The target is the ATP-dependent Clp protease adaptor ClpS from a Bacteroidota bacterium.

Target sequence: MNADYINNPKMDEASSKRGGLNKFLILHNDDFHTFDYVVDALVEVCNHDSAQAEQCAYIAHYKGKCDIKKGRFDKLNVMKQELLEKELIVTIE

Starting nanobody, numbered sequentially like the target: EVQLVESGGGLVQTGDSLRLSCAASGSVLSTRPTAWFRQAPGKQRELVARVSSSGGISYADFAKVRFTISRDTAKQTVYLQMSSLRPEDTAVYYCAVIDGGLIYWGQGTQVTVSS

Predicted complex (target, then binder):
Amino acid sequence: MNADYINNPKMDEASSKRGGLNKFLILHNDDFHTFDYVVDALVEVCNHDSAQAEQCAYIAHYKGKCDIKKGRFDKLNVMKQELLEKELIVTIE
Amino acid sequence: EVQLVESGGGLVQTGDSLRLSCAASGSVLSTRPTAWFRQAPGKQRELVARVSSSGGISYADFAKVRFTISRDTAKQTVYLQMSSLRPEDTAVYYCAVIDGGLIYWGQGTQVTVSS
């Protein structure tokens, strides 16, 4: 079982309800997507306003990664799936 | 379901090279985005390199000069060639494939670089 959870101890904690509101959705930088593409994805998927999305895209670009959302695993996992379908690399930590 | 198996890790000296391999089940590596991540003890997992669905390649800043990702779709294998290894490269290296909005991870392969 190679999905984000059961057979990887770091991922298995993501399925636990004990740390539900303490999870972070992390956007990892890439060199493929334009700044505007990333911003639009964050607005659409994470309900960020434009300024927040721009700040997140900027941080990911210059720092390598950015915490883009905090919350329950179940909610973050839906956002993660949508962003991954847009070819943005995101993880839940 | 995608199954991934990493290999090629080990104990090496500073300055050495290693080639990591990730074998995938089925034919998922033909068009699916793939990536290498690494995780040192007590740290968050970090992206090392990726290949997009169109074949575009991107690296983290620390990897741009010393590491090369490649993909052999005929063998359904993705590689990470690491050169000029340093102690800070010590980590478990994970292969990942993105399919259907999910990330599939391998078990990881340990790379340990002694000074």

Structures and binding changes alike are computed rather than measured, reflecting a model's assessment of each variant's interface.

## Round 1

Q: What does I103T, in the binder's CDR3, do to the starting design?

A: The variant is predicted to bind worse. Ile103 rests against the target's helical Leu84, and with threonine the model cannot place the binder reliably. A smaller, more polar side chain probably suits this hydrophobic spot poorly. Ile103 stays.

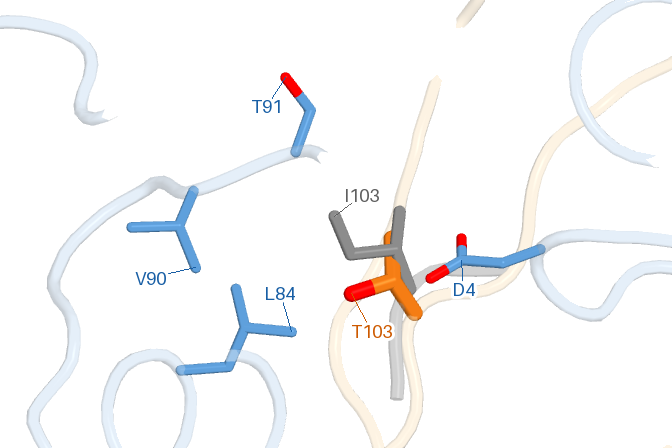
I103T is overlaid on the earlier pose, with the old side chain gray, the new one orange, and target Asp4, Leu84, Val90 and Thr91 blue. Throughout, dashed lines are the polar contacts of just the one model drawn; the text follows the consensus of the predictions, so the two can differ.

## Round 2

Q: How does Y59Q, in CDR2, fare?

A: It is predicted to be tolerated, with no clear gain. Tyrosine and glutamine both only graze the target's Asp31, so the ring seems to contribute little. The starting design remains the running best.

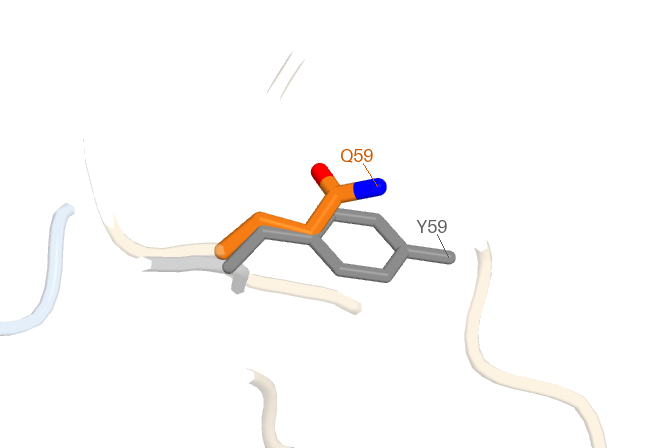
Y59Q is shown with no target residue near enough to draw.

## Round 3

Q: What follows from L102S/I103Y in CDR3?

A: The pair is expected to hurt and is dropped. The binder's Leu102 and Ile103 lie against target Gln81 and Leu84, respectively, and the variant has no dependable docking. Lost aliphatic packing may be responsible, though the two effects cannot be separated.

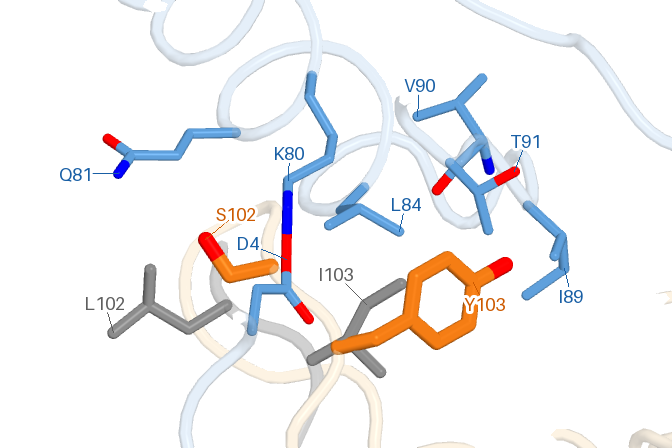
L102S/I103Y is overlaid on the earlier pose near target Asp4, Gln81, Leu84 and Ile89.

## Round 4

Q: Does G101Y, also in CDR3, change predicted binding?

A: Yes, the variant is less likely to bind, by the model. Gly101 skims the target's helix at Gln81, Leu84 and Glu85, and tyrosine leaves the binder's placement uncertain. The loop may need glycine's small size or backbone freedom. Gly101 stays.

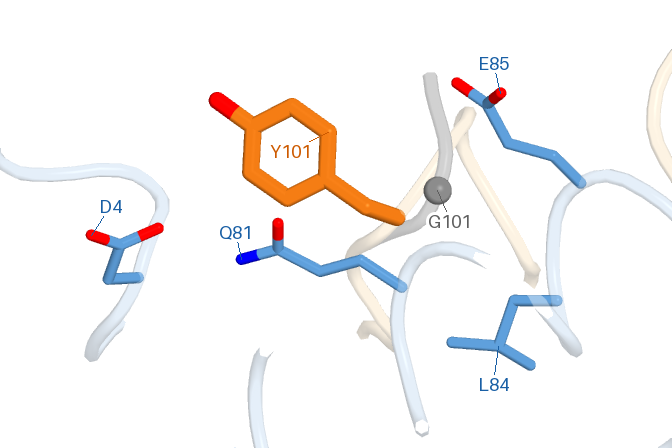
G101Y is shown with target Asp4, Gln81, Leu84 and Glu85.

## Round 5

Q: What is the effect of R50K/S52F in CDR2?

A: A weaker binder is expected, and neither substitution is kept. Arg50 forms a salt bridge with target Asp30, lies against Phe32 and Ile89, and hydrogen-bonds to the backbone of Glu87. The binder's Ser52 also meets Phe32. No reliable complex emerges for the variant. Lysine keeps the charge but may not span arginine's partners, or phenylalanine may crowd the site.

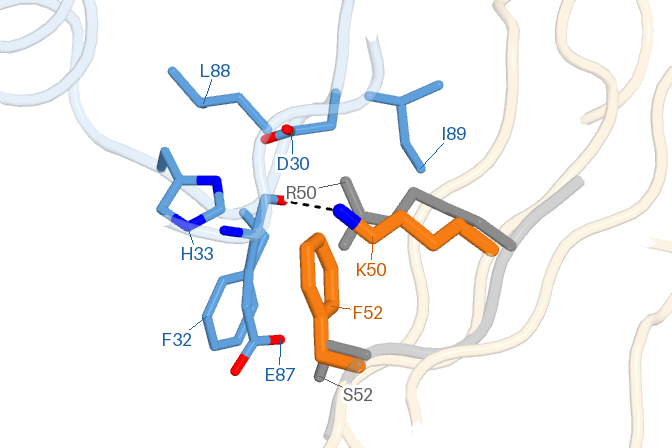
R50K/S52F is shown with target Asp30, Phe32, Glu87 and Ile89.

## Round 6

Q: How does S58G, in CDR2, compare with the running best?

A: It is predicted to bind better and becomes the running best. Ser58 hydrogen-bonds to the backbone of target Asp31 and contacts Phe32, whereas glycine only brushes Asp30 and Phe32. In exchange, the binder's Tyr59 gains a backbone-to-backbone hydrogen bond with target Asp30, and its framework Leu47 gains packing against Asp30 and Ile89. Removing the side chain apparently lets the binder settle closer to this target loop.

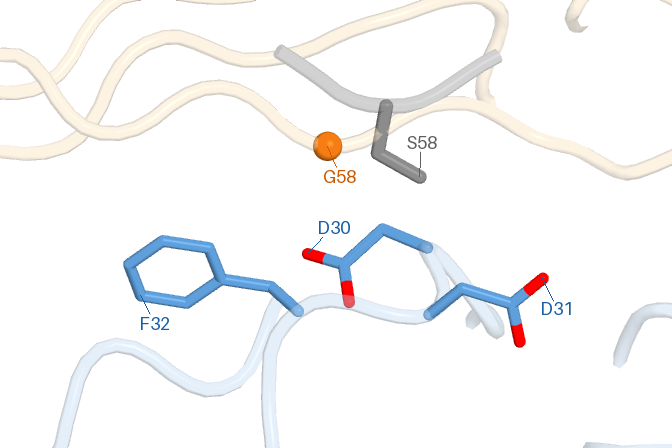
S58G is shown with target Asp30, Asp31 and Phe32.

## Round 7

Q: What happens with G58S/Y59F in CDR2?

A: Predicted binding is far worse, so Gly58 and Tyr59 stay. Ser58 meets target Asp31, the binder shifts, and Phe59 lacks the backbone bond to Asp30, only grazing Asp31. Binder Leu47 loses its new packing and Ser53 its backbone bond to target Glu87, although Leu102 gains contact with target Gln81. Round 6 makes serine a likely cause, but phenylalanine may contribute.

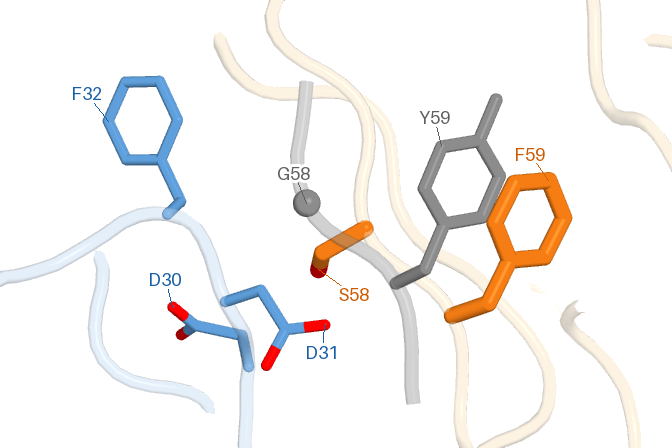
G58S/Y59F is shown with target Asp30, Asp31 and Phe32.

## Round 8

Q: How does R50Y/I103S, spanning CDR2 and CDR3, fare?

A: It is predicted to be severely damaging and is discarded. In the running best, Arg50 forms salt bridges with target Asp30 and Glu87, while Ile103 contacts target Leu84 and bonds through its backbone to Asp4. The variant cannot be placed with confidence. Losing the positive charge, the hydrophobic packing or both could explain this.

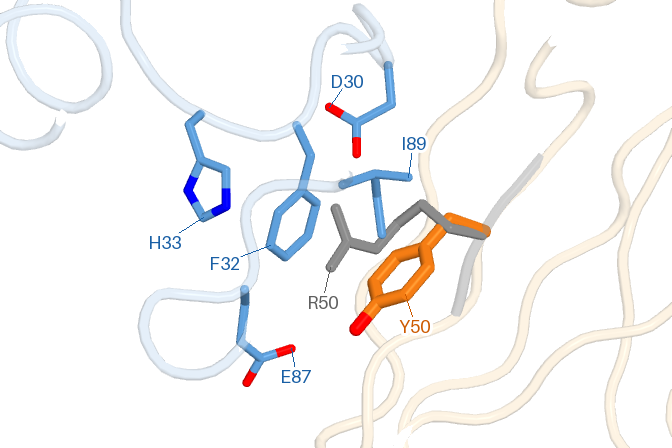
R50Y is overlaid on the earlier pose near target Asp30, Phe32, His33, Glu87 and Ile89.

## Round 9

Q: What does I103V do in CDR3?

A: By the model, it makes binding far less likely. Isoleucine's contacts with target Leu84 and Asp4 give way to an uncertain arrangement. Valine is also hydrophobic and only one carbon smaller, which suggests that exact size and shape matter here. Ile103 stays.

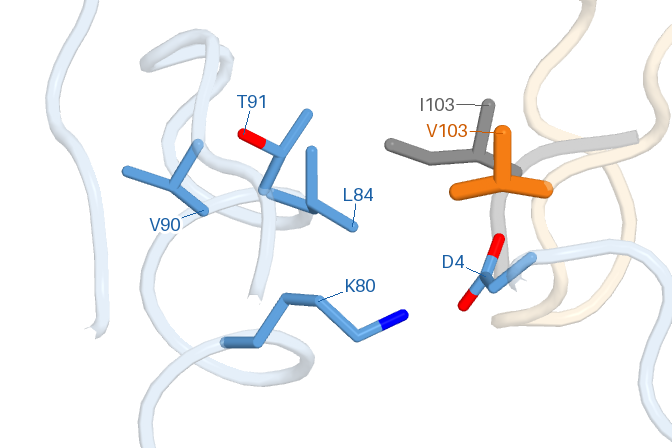
I103V is overlaid on the earlier pose near target Asp4, Lys80, Leu84, Val90 and Thr91.

## Round 10

Q: What comes of L102R in CDR3?

A: Predicted binding is about the same, and the running best is unchanged. Leu102 now only skirts target Asn2, Asp4, Gln81 and Leu84, and arginine just reaches Leu84. Such a peripheral position can presumably leave a charge in solvent.

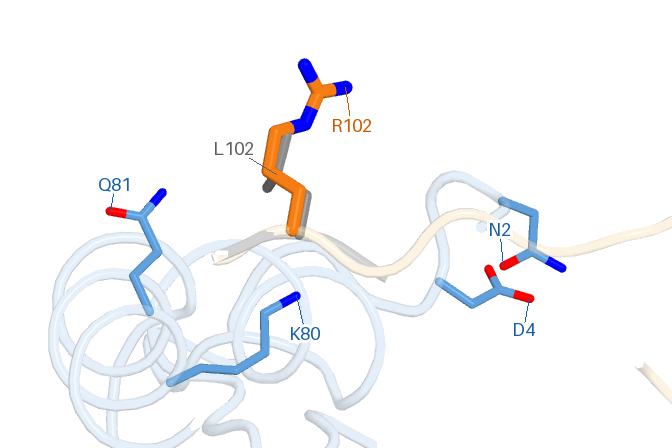
L102R is shown with target Asn2, Asp4, Lys80 and Gln81.

## Round 11

Q: How does P33L, in CDR1, affect the design?

A: It is expected to help and is carried forward. Pro33 hardly reaches target Glu87 in the running best, whereas leucine fits against both Glu87 and Ile89. The longer nonpolar side chain seems to outweigh two losses: binder Ser52's contact with target Phe32, and binder Ser53's backbone bond to Glu87.

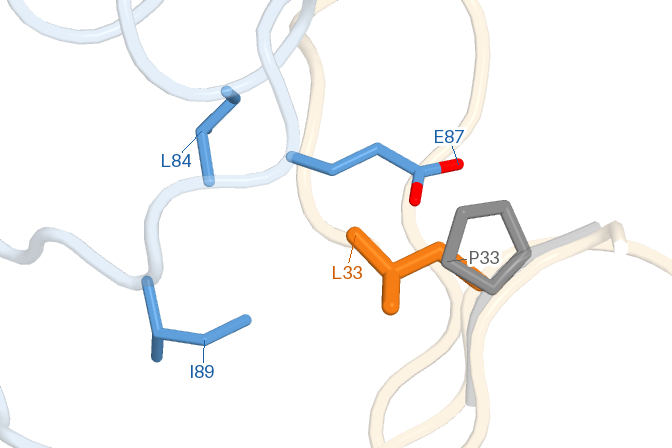
P33L is shown with target Leu84, Glu87 and Ile89.

## Round 12

Q: What is the outcome of Y59N/I103H, in CDR2 and CDR3?

A: The variant is expected to be a much weaker binder and is set aside. Tyr59 supplies a backbone bond to target Asp30 and Ile103 sits against target Leu84, but after the change no convincing docking is found. Polar histidine is a plausible cause given position 103's sensitivity, though asparagine cannot be cleared.

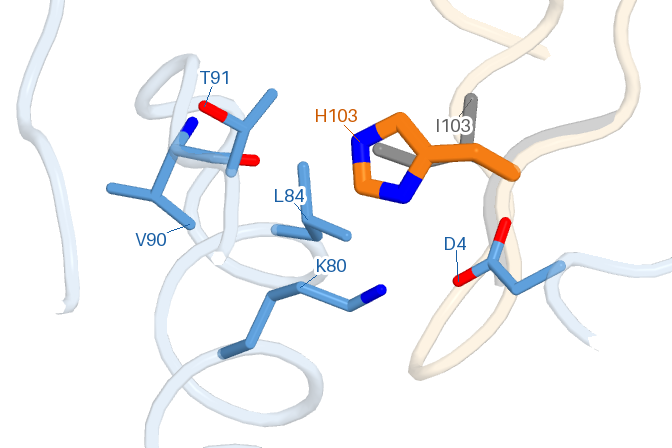
I103H is overlaid on the earlier pose near target Asp4, Lys80, Leu84, Val90 and Thr91.

## Round 13

Q: How does G101R, in CDR3, compare with the running best?

A: It is predicted to bind worse, so Gly101 stays. Where glycine makes little contact, arginine lies against target Gln81 and Glu85, with a hydrogen bond to the first and a salt bridge to the second. Binder Ser53 loses its hydrogen bond to target Glu87. These contacts do not readily explain the result, but as with tyrosine, the loop may prefer glycine.

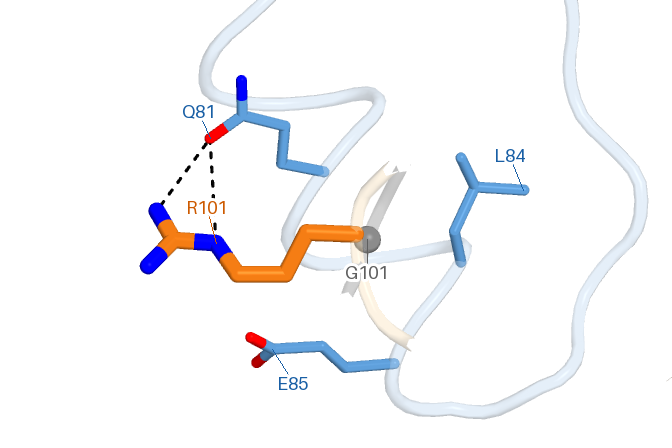
G101R is shown with target Gln81, Leu84 and Glu85.

## Round 14

Q: What does L102R do now that the binder carries Leu33?

A: It is again predicted to be neutral and is not adopted. A faint contact with target Gln81 is exchanged for one with Leu84, consistent with a side chain that carries little of the interface.

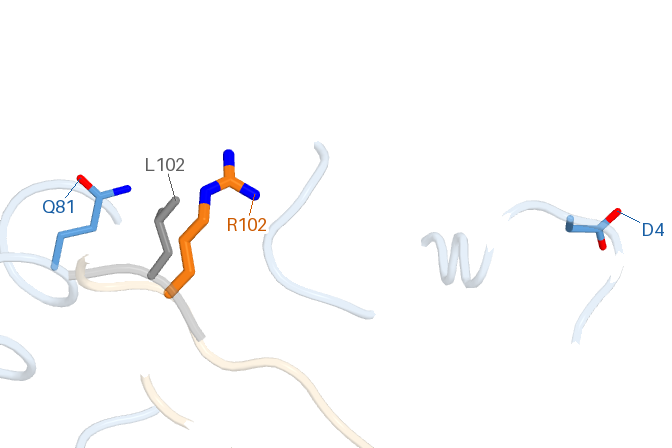
L102R is shown with target Asp4 and Gln81.

## Round 15

Q: What results from I57L/G100R, in CDR2 and CDR3?

A: The pair is predicted to be advantageous and joins the running best. Before and after, position 57 only grazes target Phe32, and position 100 target Glu85. The gains lie elsewhere: binder Arg50 hydrogen-bonds to target His33, Ser52 regains contact with target Phe32, and Ser53 recovers its backbone bond to target Glu87. The effect may be indirect, through loop shape or attraction to an acidic surface, and neither substitution can be credited alone.

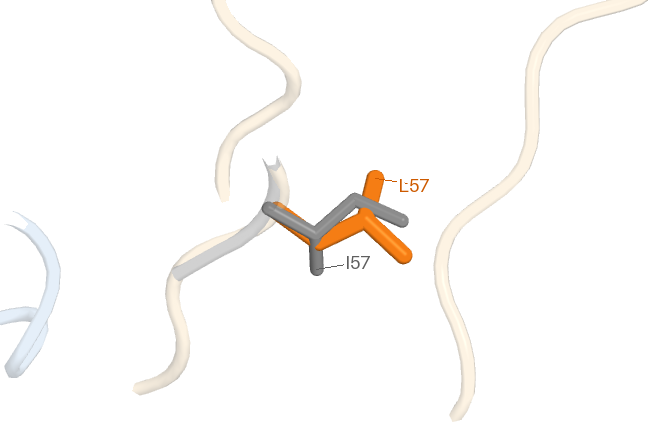
I57L is shown with no target residue near enough to draw.

## Round 16

Q: What is the effect of L33D in CDR1?

A: It is expected to hurt badly, and Leu33 stays. Packing against target Glu87 and Ile89 is replaced by a negative charge beside Glu87. Binder Ser53 loses its hydrogen bonds to that glutamate, and Arg50 loses its bond to target His33 while gaining contact with Ile89. Charge repulsion and lost packing are the likely reasons.

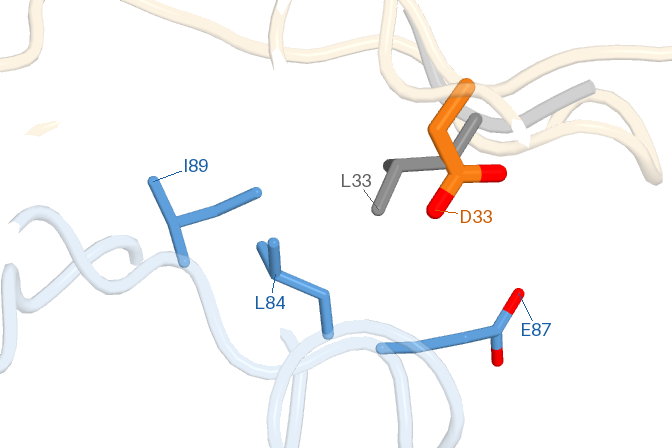
L33D is shown with target Leu84, Glu87 and Ile89.

## Round 17

Q: How does G58Y, in CDR2, fare?

A: The model makes it far less likely to bind, so Gly58 stays. Glycine only brushes the target's loop, while tyrosine hydrogen-bonds to Asn29 and presses on Asn29 and Asp31. The binder shifts, and its Leu47 and Arg50 lose packing against target Asp30, with Arg50 also losing target His33. New contacts, including a salt bridge from binder Arg45 to target Glu93, do not compensate. As with serine, a side chain here seems to prevent close seating.

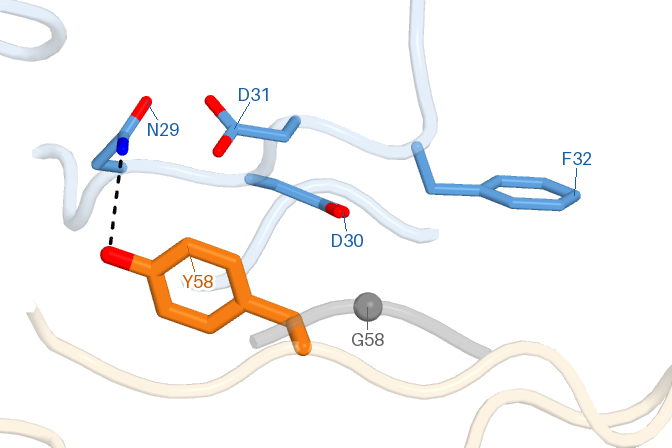
G58Y is shown with target Asn29, Asp30, Asp31 and Phe32.

## The overall best

The design from round 15 carries P33L/I57L/S58G/G100R and is predicted to bind far better than the start, with a confidently modelled interface.

Final sequence: EVQLVESGGGLVQTGDSLRLSCAASGSVLSTRLTAWFRQAPGKQRELVARVSSSGGLGYADFAKVRFTISRDTAKQTVYLQMSSLRPEDTAVYYCAVIDRGLIYWGQGTQVTVSS

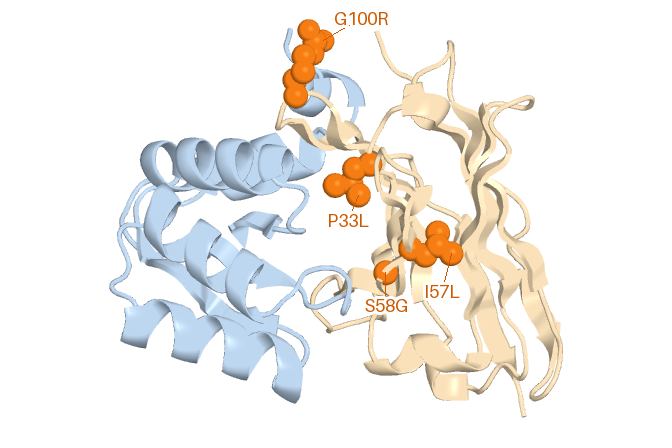
The final complex shows the target in pale blue and the binder in pale orange, with side chains that differ from the start as orange spheres.

## What this target wants

The predictions favor a binder seated closely on the target's acidic loops. Binder Arg50 supplies a long, positive side chain that reaches target Asp30, Phe32, His33 and the Glu87 backbone. Gly58 appears to let the binder's Tyr59 backbone meet Asp30. Nonpolar Leu33 covers target Glu87 and Ile89, while small, polar Ser53 hydrogen-bonds to Glu87.

In CDR3, the predictions favor isoleucine at 103, against target Leu84, and glycine at 101. Position 102 accepts leucine or arginine, and binder Leu57 and Arg100 are favored as a pair. The framework also takes part, although no round varies it: Phe37 and Leu47 lie against target His28 and Ile89, and Lys64 forms a salt bridge with target Asp31.

The predictions disfavor a negative charge at binder position 33, added bulk at 58 or 101, and even a conservative replacement of Ile103. Replacing Arg50 also looks risky, though it is only tested alongside other substitutions. New local contacts are not expected to help in themselves when they unsettle the fit around target Asp30 and Glu87.